Shaping a nanobody against a DUF2750 domain-containing protein

The starting design is a 118-residue nanobody that finds no well-defined position on its target, a DUF2750 domain-containing protein. All structures and outcomes here are model predictions, plausible but untested by experiment.

Target: MTQSNTPNVPNDPSERFNLFFKAAATDKKIWLLIDEHGSVMLNTEDEECVPVWPSEEHALMWATGEWEGFTAEPISLAKWKSRWTHGLEDDELSLVVFPDQEGEGIVLYPDEFEMELTKREAKVKK

Starting nanobody: QVQLQESGGGLVQAGGSLRLSCAASGTTLSTNTNGWYRQAPGKEREFVATITKKGHTDYADSVKGRFTISRDNAKNTVYLQMNSLKPEDTAVYYCAVTPSFLEFNFYWGQGTQVTVSS

Modelled complex:
């Protein structure tokens, strides 16, 4: 049963992972949440993670409570590979892919993220 | 107190070259992300080039292949070599420094004017 005009947000982090990369490779965009001071960062015991979403709608749905007022910012795949992978690596930051409202999701290092993105792009291109 | 001093701007004919310098005090450039931005009259400040803590570089599409950012850590100075200049490169060029890739709290220089005549 589908809900009208409600984007799909699976409970399973592996399903969110696959939805994210399929959307990113198809639409050639990665969505972040930002404000005037920077992007959203989520902290775990040992890792600082930047959350990413497959669409503007998914990012804005997540931006509630203390994150109210953040805006969704698209980053092209080309700019991601040329600037974001290196910037995140140099700052020792990880990515959390399409997190749930509690901030849970599959975490990747920036080079692992770019590798998966490239793999998914190749599937779309064929 | 962080201070950034740009120099090397001026008037140049189209097709010419300029080298901008940004000397820093109060911070060490190699422990920060450094960048060059520019602002033409009546326009918003736009990204030109960046160099990360570990030396990875990136450029705006409009300057790729013509401009080169570099850093001399011993002199605590970042450079922008601008070749094949065009009238649309006319702007005030600003040096920028930020301690984190994802933070937008930049330290800015005062800017240096670059004017490219046809």

Residues are numbered sequentially along each chain, not by an antibody scheme. Each round changes the nanobody and compares it with the reference, the best design so far.

Q: What does Thr52Leu, in the CDR2 loop, do?

A: Predicted affinity increases greatly, and this becomes the reference. The nanobody now settles into place, with Leu52 against the target's His86 and Asp90. Leucine's larger nonpolar side chain probably gives the loop a footing on this helix.

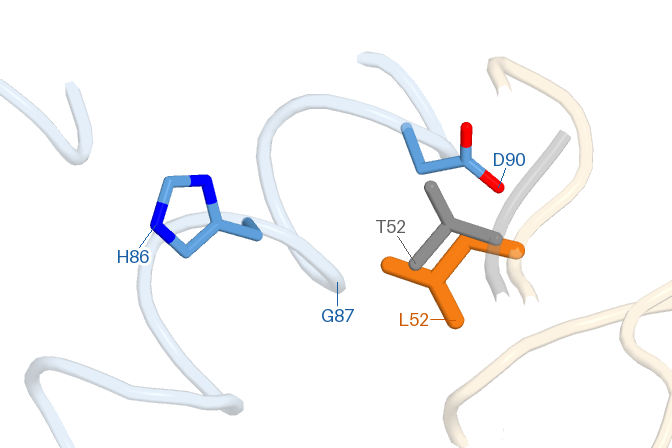
Thr52Leu beside target His86, Gly87 and Asp90, with the old side chain gray, the new one orange and target residues blue. In every panel, a dashed line is a polar contact in that particular model; the description keeps to bonds found in a majority of the models.

Q: What about Leu52Thr together with Asn105Asp in CDR3?

A: The predicted effect is strongly negative. Thr52 hydrogen-bonds to target Asp90 but leaves His86, and the nanobody's Lys53 and Lys54 lose their backbone bonds to Asp90. Asp105 holds target His37 as asparagine did. Given the first round, losing leucine is the likelier cause.

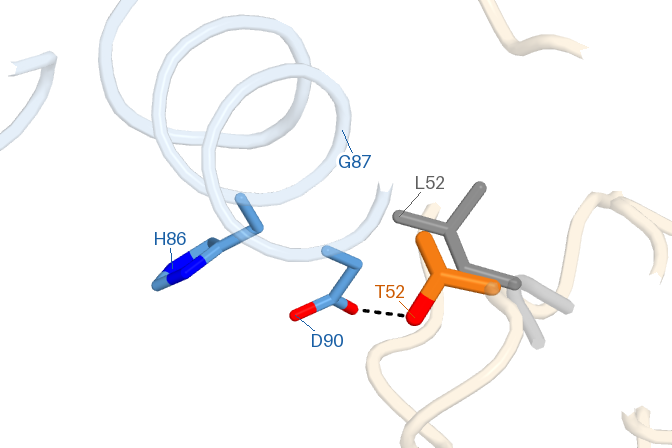
Leu52Thr with target His86, Gly87 and Asp90.

Q: How does Asp58Asn, in CDR2, fare?

A: It gives a much poorer predicted binder. Asp58 hydrogen-bonds to target Ser82 and forms a salt bridge with Arg83. Neutral asparagine still touches Arg83 and bonds to Ser82's backbone, but cannot pair charges, which may explain the drop. The nanobody's His56 also shifts its hydrogen bond from Ser82 to His86.

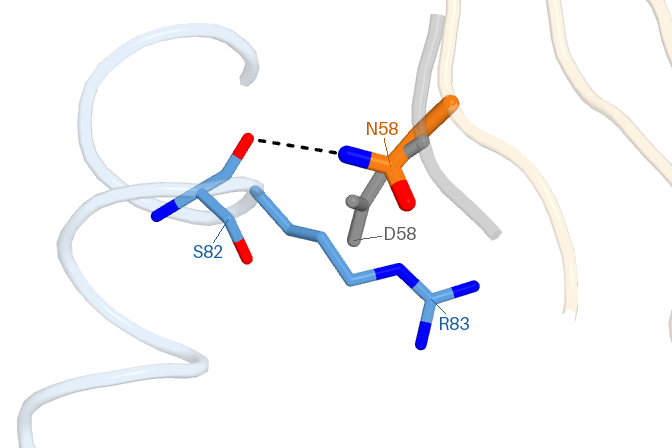
Asp58Asn with target Ser82 and Arg83.

Q: What happens with Thr98Ser and Leu102Val in CDR3?

A: Predicted affinity increases, and both changes carry forward. Position 98 has no lasting target contact either way. Val102 gives up leucine's packing against target Ser39, Trp84 and Leu88, but keeps Leu93 and the backbone bond to Ser39, adding Met41 and a backbone bond to Asp91. The smaller side chain may seat the loop better, though neither change is tested alone.

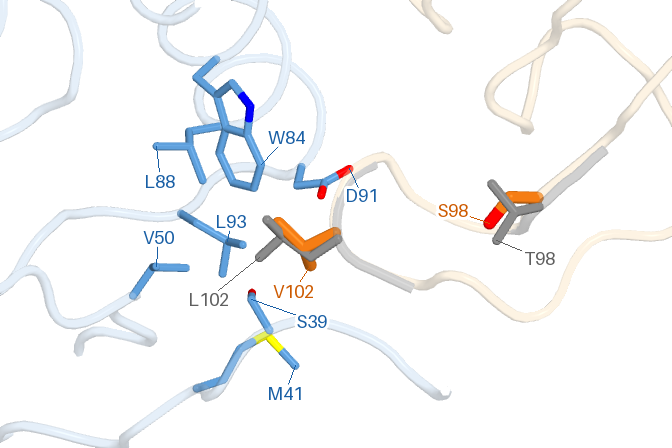
Leu102Val and Thr98Ser, with target Ser39, Met41, Trp84, Leu88, Asp91 and Leu93.

Q: And Ser100Lys with Phe101His, in the same loop?

A: The predicted effect is negative. Lys100 rests against target Asp91, which serine only grazed, while His101 keeps phenylalanine's contacts with Arg83, Trp84, Gly87 and Asp91. The contacts don't explain the decline, though a more polar ring may suit the surface around Trp84 less well.

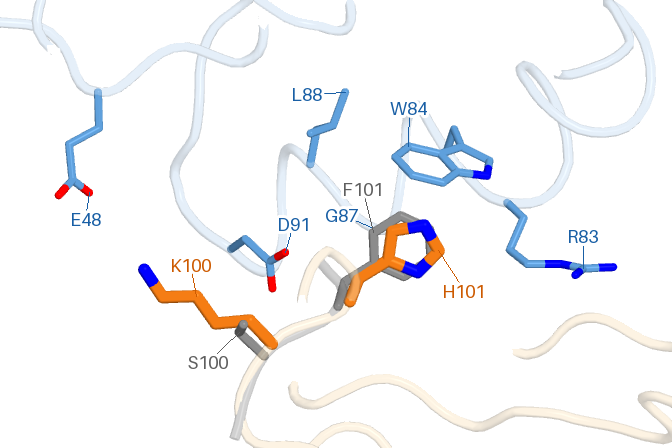
Phe101His and Ser100Lys, with target Arg83, Trp84, Gly87 and Asp91.

Q: Further along CDR3, what do Glu103Ser and Phe104Leu bring?

A: They make a better predicted binder, which becomes the reference. Position 103 only brushes target His37 and Gly38, before and after. Leu104 loses Ile34 but still lies against Glu36, His37 and Gly38, with a backbone bond to His37. Removing a negative charge near an acidic loop could help, as could the smaller side chain at 104.

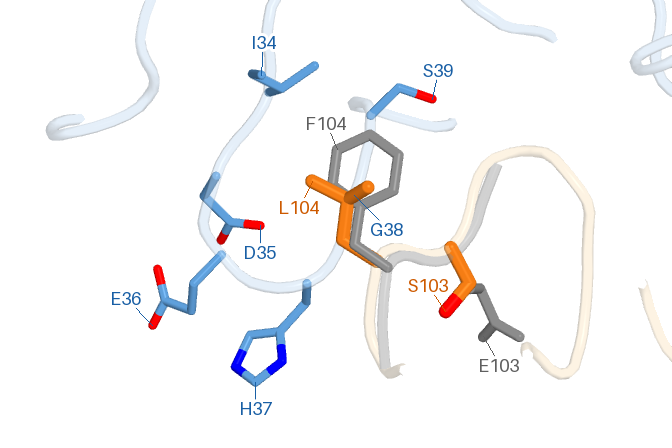
Phe104Leu and Glu103Ser beside the target loop from Ile34 to Ser39.

Q: What follows from Lys54Trp and Tyr59His in CDR2?

A: Predicted affinity decreases. Trp54 keeps lysine's contacts with target Asp90 and adds a hydrogen bond, but neighbouring Lys53 loses its salt bridge to target Asp91. His59 drops tyrosine's faint contact with Arg83. Less positive charge facing this acidic stretch is one possible cause.

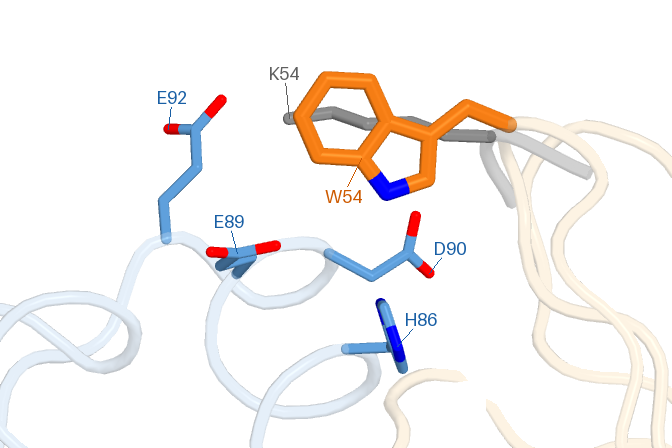
Lys54Trp with target His86, Glu89, Asp90 and Glu92.

Q: What does Asp58Arg do?

A: The predicted effect is sharply negative. The model no longer places the nanobody reliably. Where aspartate paired with target Arg83, arginine would bring a bulky like charge, so repulsion is a reasonable inference.

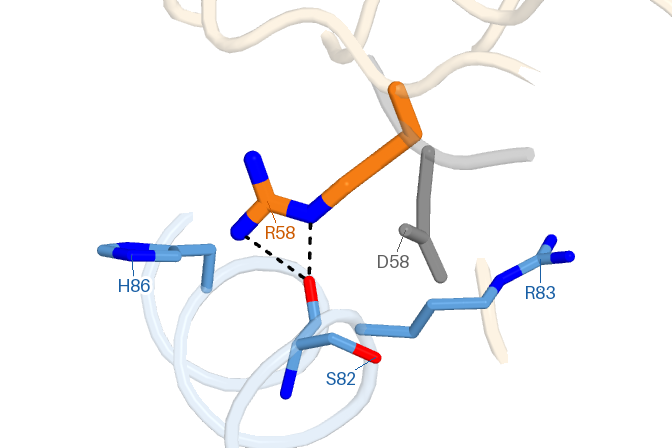
Asp58Arg with target Ser82, Arg83 and His86.

Q: How about Asp58Ile with Leu104Phe?

A: Predicted affinity is about the same, and the reference stays. Ile58 lies against target Arg83, without the salt bridge or the bond to Ser82. Phe104 regains Ile34, and the nanobody's Lys53 and Lys54 form salt bridges with target Asp90 and Glu92. These gains may offset the losses, so the charge pair at 58 looks dispensable in some settings.

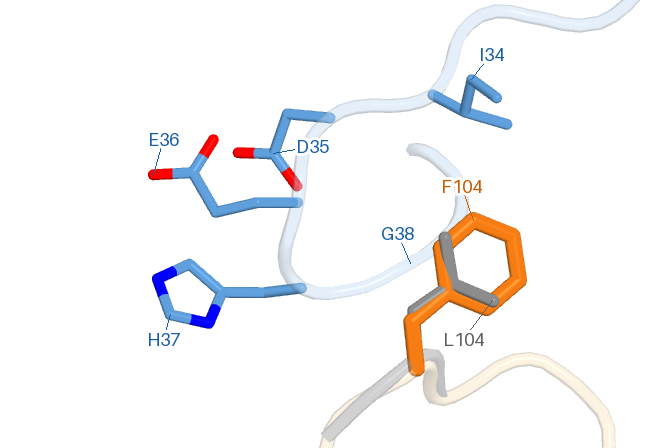
Leu104Phe with target Ile34, Asp35, Glu36, His37 and Gly38.

Q: What does Leu104Ile do on its own?

A: It yields a poorer predicted binder. Isoleucine keeps target Glu36 and His37, including the backbone bond, but loses Gly38. Branching closer to the backbone probably fits this loop less snugly.

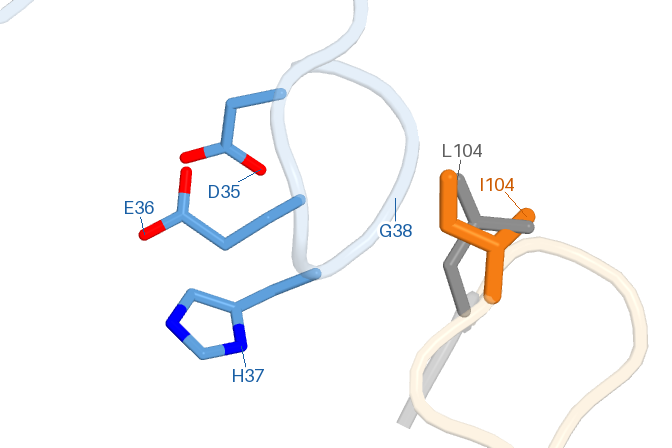
Leu104Ile with target Asp35, Glu36, His37 and Gly38.

Q: What about pairing Leu52His with Val102Thr?

A: Predicted affinity decreases steeply. No dependable binding position remains. Both changes add polarity where nonpolar side chains touched the target, at His86 and Asp90 for Leu52 and at Leu93 for Val102. Either could be responsible.

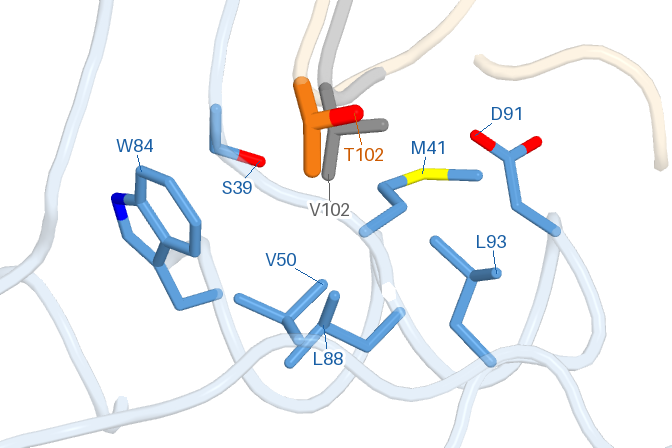
Val102Thr with target Ser39, Met41, Trp84, Asp91 and Leu93.

Q: How do Val102Lys and Asn105Leu fare?

A: The result is a far poorer predicted binder. Lys102 lies against target Met41 and Leu93, an awkward setting for a charge, and loses the backbone bond to Ser39. Leu105 still touches target His37 but lacks asparagine's hydrogen bond. Both changes plausibly weaken CDR3's hold on this loop.

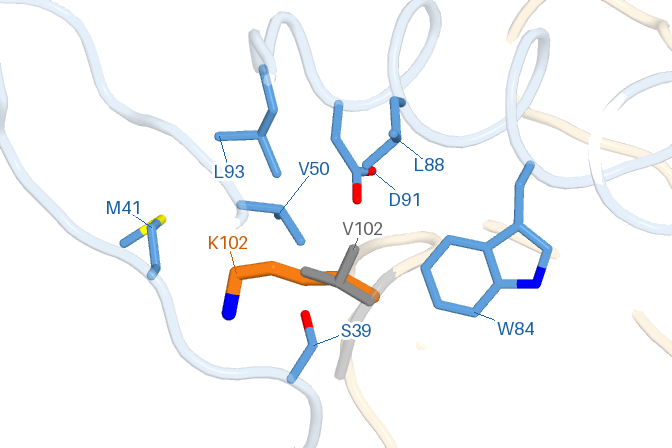
Val102Lys with target Ser39, Met41, Trp84, Asp91 and Leu93.

Q: What happens with Leu52Arg and Ser100Asn?

A: The predicted effect is heavily negative. The nanobody's placement becomes uncertain, leaving no new contacts to inspect. Ser100 only skimmed target Asp91, so suspicion falls on replacing Leu52 with a long, charged side chain, even with acidic target Asp90 nearby.

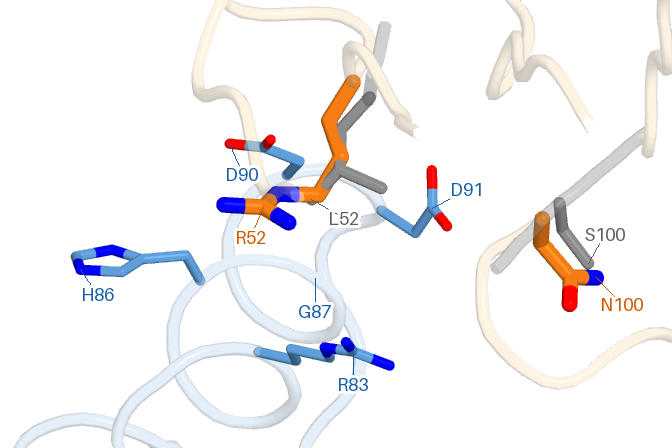
Leu52Arg and Ser100Asn, with target His86, Gly87, Asp90 and Asp91.

Q: And Leu52Glu with Phe101Leu?

A: Predicted affinity decreases greatly. Glu52 leaves target His86 and puts a negative charge beside Asp90, while the nanobody's Lys53 loses its hydrogen bonds to that aspartate. Leu101 keeps phenylalanine's contacts and adds target Leu88, so repulsion at 52 seems the likelier cause.

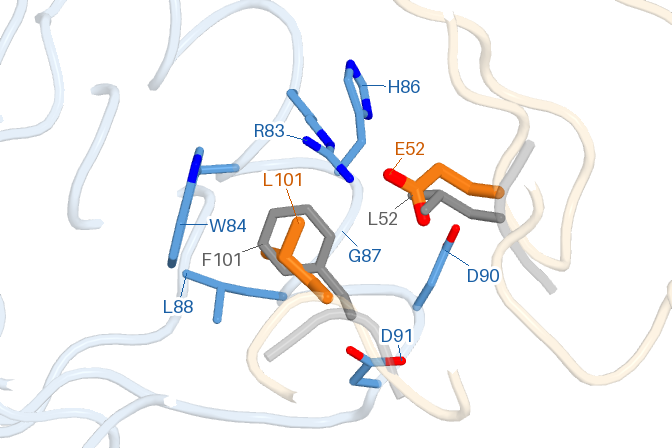
Phe101Leu and Leu52Glu, with target Arg83, Trp84, His86, Gly87, Leu88 and Asp90.

Q: What does Leu52Thr do alongside Lys54Gly?

A: The pair makes a much poorer predicted binder. Thr52 again trades target His86 for a hydrogen bond to Asp90, and Gly54 keeps only its backbone bond to Asp90. The nanobody's Lys53 loses its bonds to Asp90, and Val102 its bond to Asp91. Both trimmed side chains may loosen the grip on the helix.

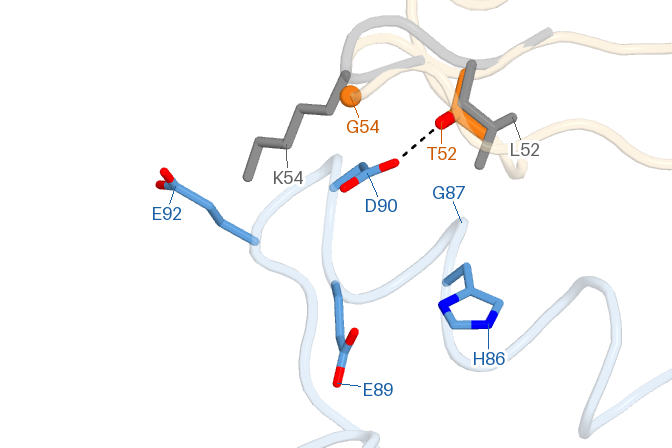
Leu52Thr and Lys54Gly, with target His86, Gly87, Glu89, Asp90 and Glu92.

The best design overall carries Thr52Leu, Thr98Ser, Leu102Val, Glu103Ser and Phe104Leu. It is a far better predicted binder than the start, with a confidently modelled interface.

Final nanobody: QVQLQESGGGLVQAGGSLRLSCAASGTTLSTNTNGWYRQAPGKEREFVATILKKGHTDYADSVKGRFTISRDNAKNTVYLQMNSLKPEDTAVYYCAVSPSFVSLNFYWGQGTQVTVSS

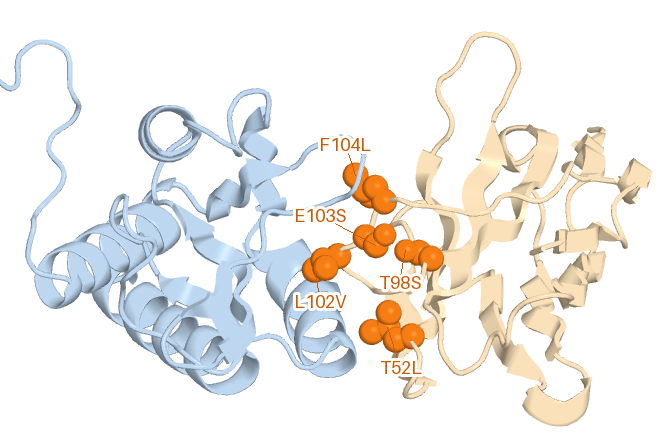
The final complex, with the target pale blue, the nanobody pale orange and side chains that differ from the start as orange spheres.

So what does this target want? Along its helical stretch from Ser82 to Asp91, the predictions favor nonpolar leucine at nanobody position 52, against target His86 and Asp90, and lysines at 53 and 54 facing the acidic end. Nanobody Asp58 pairs with target Arg83, supported by Phe47 and His56, while Phe101 covers target Trp84 and Gly87.

Toward the target's loop from Glu36 to Ser39, they favor a compact nonpolar valine at 102, leucine at 104 and a hydrogen-bonding asparagine at 105, with backbone bonds to target Ser39 and His37. Small serines suffice at 98, 100 and 103.

The predictions argue against polar or charged side chains at 52 and 102, asparagine or arginine at 58, and isoleucine at 104. The evidence is firmest for positions 52, 58 and 104, where changes are tested singly.